Client: The target is the bacterial acetolactate synthase small subunit. Here are the two sequences.

Target: MRHVLSAVVQNVPGVLAHISGMLASRGYNIDSLAVGETEDPNLSRMTFVVVGDDRVLEQVRKQLEKIVTVVKVVDVSSQDYVERDLMLVKVQAASGEARSEIRELVDIFRGRIVDVGADEVMIEISGRESKIEAFIERMRPFGITELVRTGRIAMVRSDNGTTAAGGGPRLHDSSIRKYVN

Starting binder: SDLRRRFPHLDPNNVDPRALGVTDMSPPVELSSGDLVQGVHDEDYDENWIFLRRRGSDRWRLIAH

Structure prediction before any mutation:
């Protein structure tokens, strides 16, 4: 089972090495790690994809919380959230038929061709894990020559009065419900 | 807005994309293999739902959401 943890950390030298060292010394199974600055330039956010049961997840969370430079740890996967991964992939596209099929698939997956070579194309695609994996599987028959991913980032969705519990601010029912059809 | 939450009885191995009532749906694209691929975009959450129908099958399979 995969869990998504988010840790807000002080943006100071050595924090990444300390955290990665703790994870490695305890043998946790970490599928991915993404790091970037937050809206506060003194703070960074680290997004971990942890493989294990609820006990493993709790151990990782508790170990992170013991580190003095770790400000906050959130179990994102226990909540309603948005996840994204960004991938660049080079795919063989020597024939016009292959290029045309690739173009149609890129359009369906709402990706972008970002570079065109003589016998290959580079594609940018972003989305949830299942979208990234599905696109990879559709590209394999053409031949994948290079692939790089950022790893998942995730953020808990806003609670702005669209929940069943209701009572949040309401302007117009139609302004909130335009996607209900 | 999890697809399972909106469609709790959905069988991801046998689904009709047209029956979901979503209007932002691309036409199916036929691949050189004879397989069909079709995409549905959830505008409110900027999510893509991708469906595959193998050549010779009468069933759509949800392969991404």
């Amino acid at each position: 089972m995969r869990h998504v943890l988010s840790a807000v950390v002080q943006n100071v030298p050595g924090v990444l090495a300390h955290i990665s060292g703790m994870l490695a010394s305890r043998g946790y199974n970490i599928d991915s790690l993404a790091v970037g600055e937050t809206e506060d330039p003194n703070l960074s956010r680290m997004t971990f994809v942890v493989v294990g049961d609820d006990r493993v997840l709790e151990q990782v969370r508790k170990q992170l919380e013991k580190i003095v430079t770790v400000v906050k740890v959130v179990d994102v996967s226990s909540q309603d959230y948005v996840e994204r991964d960004l991938m660049l992939v080079k795919v063989q596209a020597a024939s016009g038929e292959a290029r045309s099929e690739i173009r149609e698939l890129v359009d369906i997956f709402r990706g972008r061709i970002v570079d065109v070579g003589a016998d290959e194309v580079m594609i940018e695609i972003s989305g949830r894990e299942s979208k990234i994996e599905a696109f990879i599987e559709r590209m394999r028959p053409f031949g994948i020559t290079e692939l790089v991913r950022t790893g998942r980032i995730a953020m808990v969705r806003s609670d702005n009065g669209t929940t069943a519990a209701g009572g949040g601010p309401r302007l117009h029912d139609s302004s909130i419900r335009k996607y209900v059809n | 807005s999890d697809l399972r939450r909106r469609f709790p009885h959905l069988d991801p191995n046998n689904v009709d994309p047209r029956a979901l009532g979503v209007t932002d749906m691309s036409p199916p694209v036929e691949l050189s293999s004879g397989d069909l691929v079709q995409g549905v975009h959830d505008e409110d959450y900027d999510e893509n739902w991708i469906f595959l129908r193998r050549r010779g099958s009468d069933r759509w399979r949800l392969i991404a959401h």

Consultant: Every structure and outcome discussed here is computed by a structure prediction model, and none has been tested in the laboratory.

Client: The first round puts glutamine in place of the binder's Ala64, in strand 4. Ala64 packs against the target's Lys131. What happens?

Consultant: The change is expected to reduce affinity, so the starting design remains the best design so far. The model no longer settles on a trustworthy placement, so there are no new contacts to read. A likely reason is size: glutamine is longer than alanine and may not fit in the same space.

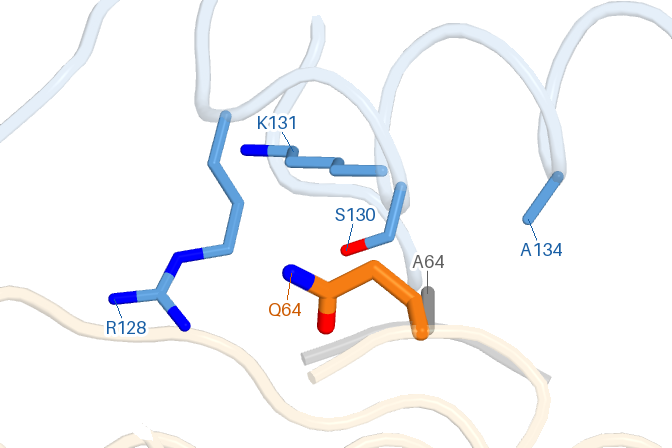
Close-up of glutamine in place of Ala64, with the old side chain gray, the new one orange and target residues Arg128, Ser130, Lys131 and Ala134 blue. Here and below, any dashes link polar atoms that lie close in one sampled model; some don't hold up in repeat predictions, and the text doesn't count them.

Client: Next is aspartate in place of Glu47, in strand 3 of the binder. Glu47 forms salt bridges with the target's Arg128 and Arg157. Does the shorter acid serve as well?

Consultant: Predicted affinity stays about the same, and the change is not carried forward. The pose shifts, and Asp47 keeps the salt bridge with Arg128 but not the one with Arg157. Both side chains carry a negative charge, which probably matters more here than their difference in length.

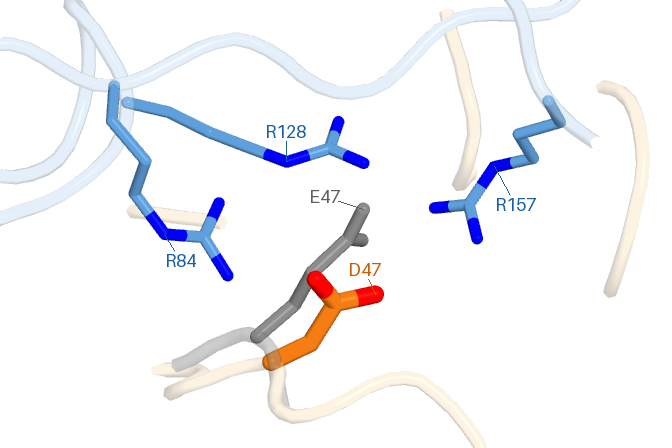
Close-up of aspartate in place of Glu47, near target residues Arg84, Arg128 and Arg157.

Client: This round makes three changes to the binder: lysine in place of Val37, aspartate in place of Glu43, and phenylalanine in place of Ile50. What do the old residues do?

Consultant: Val37, in strand 2, packs on the target's Leu105 and Ile108. Ile50, in strand 3, packs on Ile108 and Phe109. Glu43, in a loop, has no steady contact. Together the changes are expected to reduce affinity sharply, and the best design so far stands. No reliable pose remains. Lysine puts a charge where a greasy side chain met greasy neighbors, a plausible problem, but the round cannot separate the three effects.

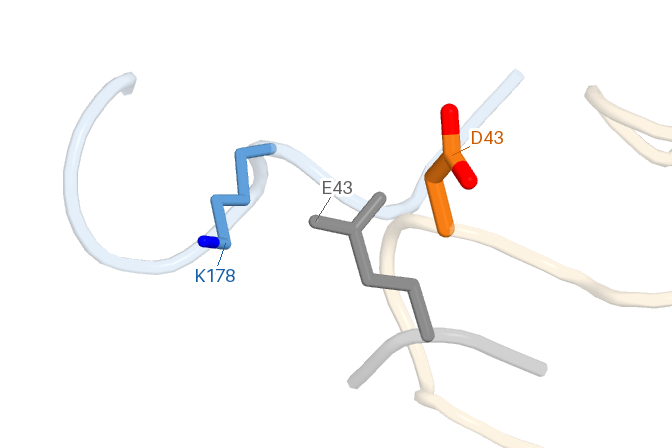
Close-up of aspartate in place of Glu43, laid onto the earlier design's pose, with target residue Lys178.

Client: Now tryptophan in place of Asn48, in strand 3. Asn48 packs on the target's Arg110 and Lys131 and also hydrogen-bonds to Lys131. Could a large aromatic ring do more?

Consultant: Affinity is expected to fall steeply, so Asn48 stays. The model finds no dependable placement for the variant. Tryptophan is much bulkier than asparagine and lacks its amide group, and either difference could be the cause.

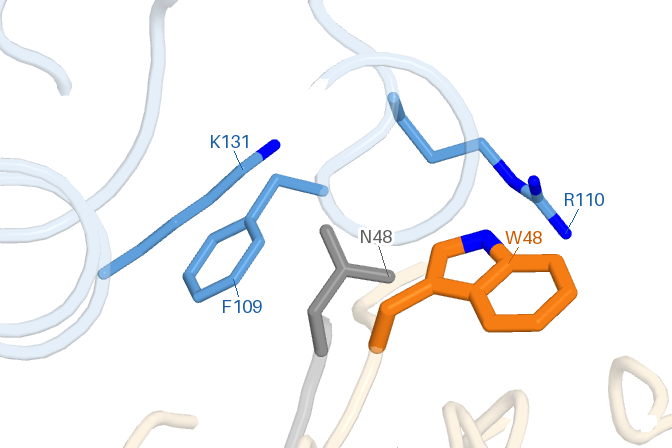
Close-up of tryptophan in place of Asn48, near target residues Phe109, Arg110 and Lys131.

Client: The neighboring position is next: glutamine in place of Asp46. The binder's backbone there hydrogen-bonds to the target's Arg84. Does losing the negative charge matter?

Consultant: Hardly, according to the prediction: affinity is expected to be about unchanged. The change is not kept. Gln46 makes only slight contact with Arg84, and Asn48 no longer packs on Arg110. These losses would suggest a weaker design, so the contacts don't explain the level result.

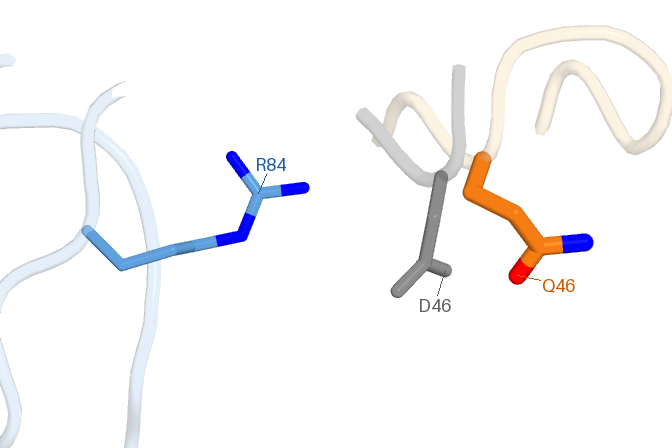
Close-up of glutamine in place of Asp46, near target residue Arg84.

Client: Back to position 64, with tyrosine in place of Ala64. The alanine still packs on the target's Lys131. Does an aromatic side chain suit this spot?

Consultant: This change is expected to reduce affinity by a large margin, and alanine is retained. Again the model offers no placement to rely on. Tyrosine is far larger than alanine, so crowding is the likely reason, as it may be for glutamine.

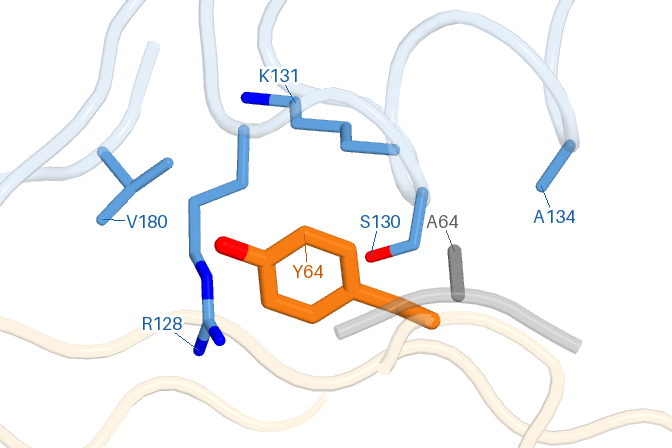
Close-up of tyrosine in place of Ala64, near target residues Arg128, Ser130, Lys131, Ala134 and Val180.

Client: In strand 1, leucine replaces Val29, which packs on the target's Glu104 and Ile108. How does the slightly larger side chain fare?

Consultant: It is expected to enhance affinity, and leucine at 29 is carried forward in the new best design. The pose shifts, and Leu29 touches Leu105 as well as Glu104 and Ile108. The extra greasy contact with this target helix probably helps.

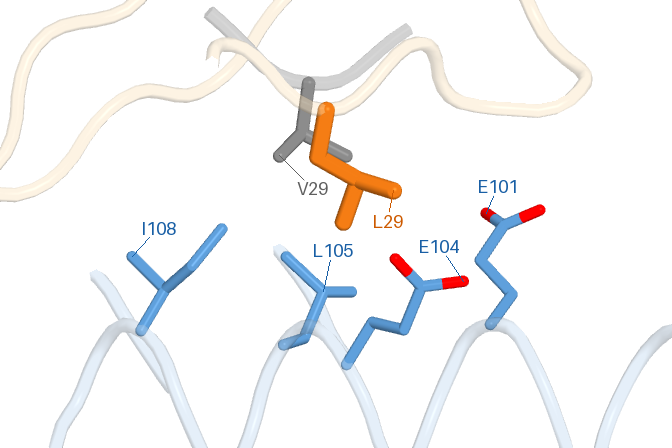
Close-up of leucine in place of Val29, near target residues Glu101, Glu104, Leu105 and Ile108.

Client: With Leu29 in place, the next round puts leucine in place of Arg5, in helix 1. What is Arg5 doing?

Consultant: It forms a salt bridge with the target's Asp80, though it also sits near Arg157, which has the same charge. Replacing it is expected to reduce affinity, so Arg5 stays. Leu5 makes no steady contact with the target. Leucine has no charge to pair with Asp80, and that loss likely outweighs any relief near Arg157.

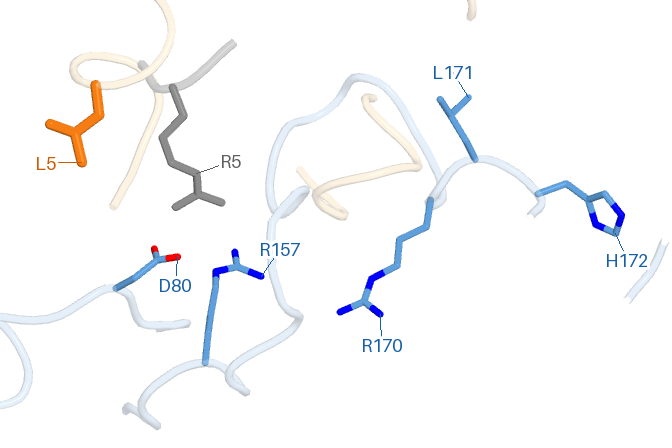
Close-up of leucine in place of Arg5, near target residues Asp80, Arg157, Arg170, Leu171 and His172.

Client: Now lysine in place of Arg6, also in helix 1. Arg6 has no steady contact with the target. Does swapping one positive side chain for another register at all?

Consultant: It does: the prediction is enhanced affinity, and Lys6 joins Leu29 in the best design so far. Lys6 makes no steady contact either. The pose shifts, Asn48 now packs on Phe109, and the backbone at His65 loses its hydrogen bond to Arg128. Nothing at position 6 itself explains the gain.

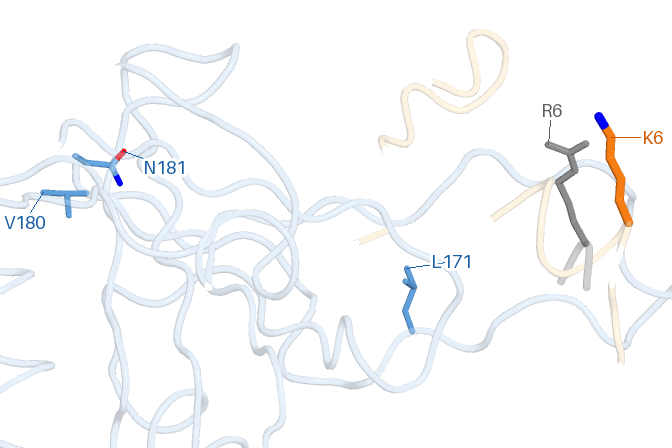
Close-up of lysine in place of Arg6, near target residues Leu171, Val180 and Asn181.

Client: This round puts tyrosine in place of Ser32, in a loop. Ser32 hydrogen-bonds to the target's Glu101 through both its backbone and its side chain. Can tyrosine take over?

Consultant: The prediction says no: affinity is expected to drop heavily, and Ser32 is kept. The pose is no longer trustworthy. Tyrosine also has a hydroxyl, so its much greater bulk is the likelier problem.

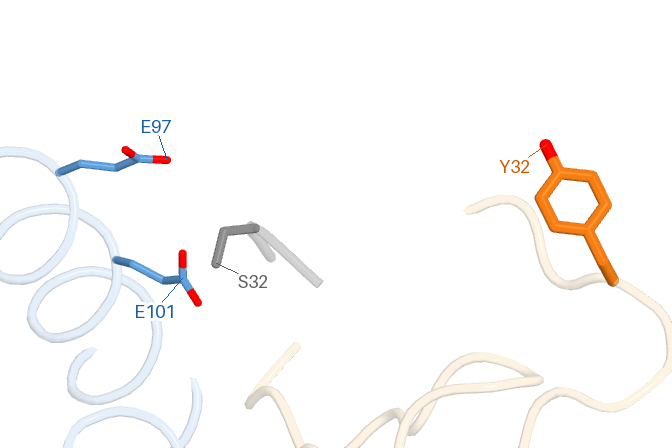
Close-up of tyrosine in place of Ser32, laid onto the earlier design's pose, with target residues Glu97 and Glu101.

Client: Three changes come together here: valine in place of Leu29, phenylalanine in place of Leu31, and valine in place of His41. What are the old contacts?

Consultant: Leu29 packs on Glu104, Leu105 and Ile108; Leu31, also in strand 1, on Glu101 and Leu105; and His41, in strand 2, on Arg110. The set is expected to reduce affinity, and none of it is adopted. Val29 loses Leu105, Phe31 adds Glu104, and Val41 still packs on Arg110. The pose shifts: Asp35 gains a salt bridge with Arg138, while Asn48 loses Phe109. The smaller side chain at 29 may contribute, but the blame cannot be divided.

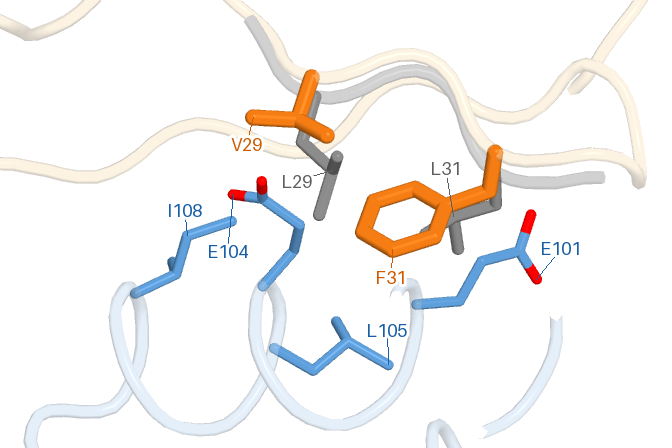
Close-up of phenylalanine in place of Leu31 and valine in place of Leu29, near target residues Glu101, Glu104, Leu105 and Ile108.

Client: Another trio: valine in place of Leu29, glutamate in place of Gln38, and glutamate in place of Ala64. Leu29 has the contacts just described, Gln38 in strand 2 only grazes the target's Ile108, and Ala64 packs on Lys131. What is the outcome?

Consultant: Affinity is expected to fall a long way, and the best design so far is unchanged. The model gives no pose worth interpreting. A glutamate at 64 could in principle attract Lys131, so charge alone doesn't explain the result, and no single change can be blamed.

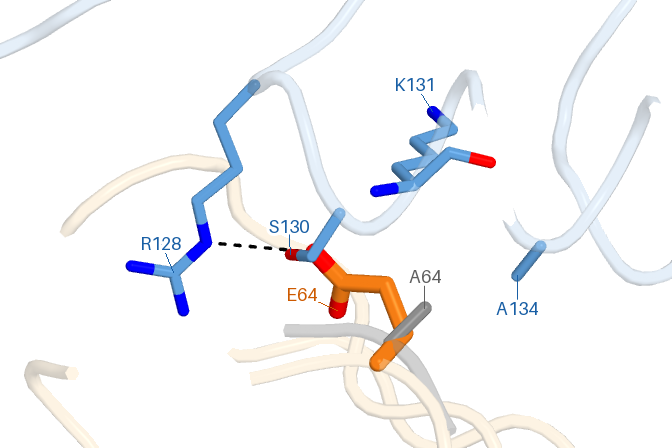
Close-up of glutamate in place of Ala64, near target residues Arg128, Ser130, Lys131 and Ala134.

Client: Position 48 returns, with leucine in place of Asn48. In the current design Asn48 packs on the target's Phe109 and Lys131 and hydrogen-bonds to Lys131. Is a greasy side chain an improvement?

Consultant: It is expected to reduce affinity, so asparagine stays. Leu48 packs on Phe109 and Arg110 but loses Lys131. Nearby, Asp46 loses its backbone hydrogen bond and its salt bridge to Arg84, and Ile50 loses Ile108. Leucine cannot hydrogen-bond through its side chain, a likely part of the cost.

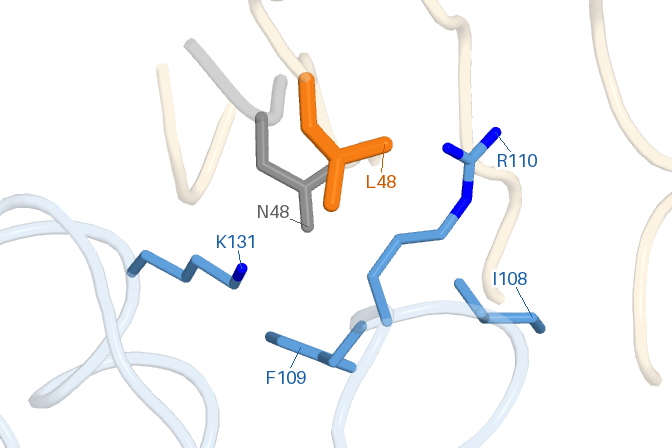
Close-up of leucine in place of Asn48, with the old binder laid onto the new pose, near target residues Ile108, Phe109, Arg110 and Lys131.

Client: Next come arginine in place of Asp2, valine in place of Leu29, and arginine in place of Glu30. Asp2 in helix 1 and Glu30 in strand 1 have no steady contacts, while Leu29 packs on the target's Glu104, Leu105 and Ile108. Do the added positive charges help?

Consultant: The combination is expected to reduce affinity severely, and it is not carried forward. Arg2 does form a salt bridge with Asp80, but it also sits near the like-charged Arg157. Arg30 touches nothing steadily, and Val29 loses Leu105. The pose shifts, the backbone at His65 gains a hydrogen bond to Arg128, and Asn48 loses Phe109. Repulsion from the target's arginines may play a part, though the changes are not separated.

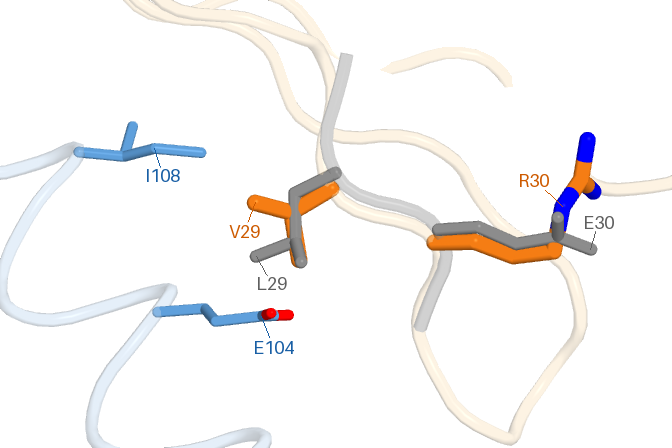
Close-up of valine in place of Leu29 and arginine in place of Glu30, with the old binder laid onto the new pose, near target residues Glu104 and Ile108.

Client: What if valine in place of Leu29 is the only change, giving up leucine's contact with the target's Leu105 while the rest stays as it is?

Consultant: On its own, it is still expected to reduce affinity, so Leu29 remains. Val29 packs on Glu104 and Ile108 only. The backbone at His65 gains a hydrogen bond to Arg128, but Asn48 loses Phe109. Leucine's larger greasy surface is the simplest explanation.

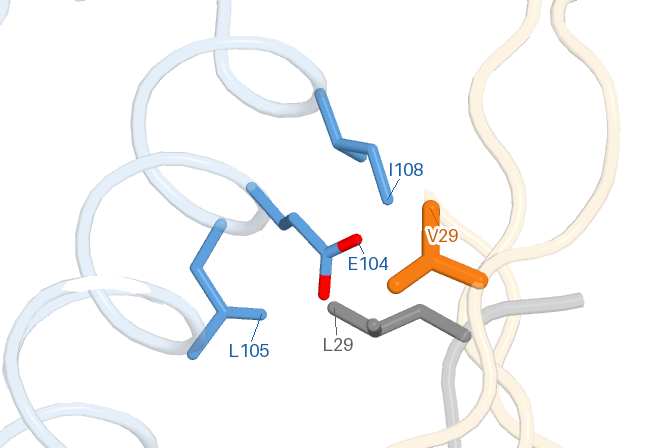
Close-up of valine in place of Leu29, near target residues Glu104, Leu105 and Ile108.

Client: This round combines threonine in place of Leu31, tyrosine in place of His41, and aspartate in place of His65. Leu31 packs on the target's Glu101 and Leu105, His41 packs on Arg110, and the backbone at His65, in a loop, hydrogen-bonds to Ser130. How does the set do?

Consultant: Together the changes are expected to enhance affinity, and all three are carried forward. Thr31 keeps only slight contact with Glu101. Tyr41 still packs on Arg110 and its side chain hydrogen-bonds to the backbone of Ile108. Asp65 keeps the backbone bond to Ser130 and adds one from its side chain. There are losses too: Asp46 gives up its salt bridge with Arg84, Asn48 loses Phe109, and Arg5 again lies near Arg157. The new polar contacts plausibly help, but the gain belongs to the set.

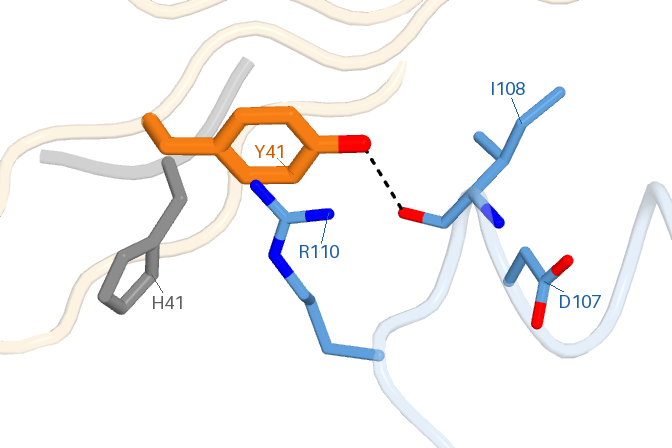
Close-up of tyrosine in place of His41, near target residues Asp107, Ile108 and Arg110.

Client: Which design is best overall?

Consultant: It is this last one, with Leu29, Lys6, Thr31, Tyr41 and Asp65. Its affinity is predicted to be far better than that of the starting design.

Final binder: SDLRRKFPHLDPNNVDPRALGVTDMSPPLETSSGDLVQGVYDEDYDENWIFLRRRGSDRWRLIAD

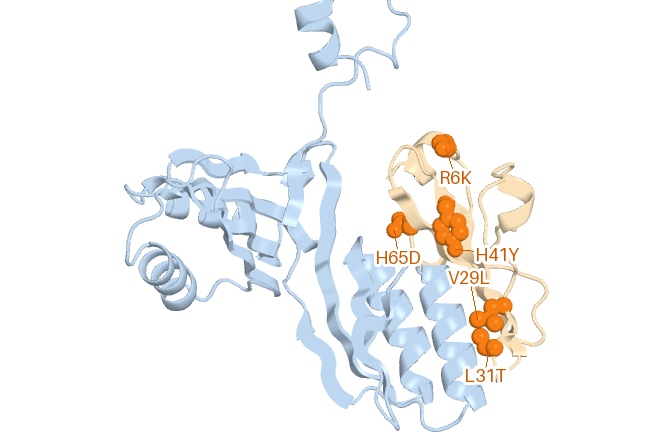
The whole final complex, with the target pale blue, the binder pale orange and the side chains that differ from the start shown as orange spheres.

Client: So what does this target want from a binder?

Consultant: The predictions favor a greasy center with polar and charged contacts around it. At position 29, leucine is preferred to valine against the target's Leu105 and Ile108, and this is the best-supported lesson because each swap was also tried alone. Val37 and Ile50 face the same greasy patch and look worth keeping, though they were only changed together.

Around that center, Asn48 suits Lys131 better than tryptophan or leucine does. Ser32 should stay small and polar beside Glu101. Ala64 should stay small: glutamine and tyrosine each do worse there, and glutamate fails as part of a set. Arg5 should keep its positive charge for Asp80, while position 47 needs an acid for the target's arginines, with glutamate and aspartate about equal. Tyr41 and Asp65 are promising, but their separate value is unknown, as is that of Thr31. Lys6 is favored without a clear reason.

What to avoid is bulk at 32 and 64, loss of the amide at 48, and loss of the charge at 5. Extra positive charge near Arg157 also calls for caution, though that warning rests on a combined round.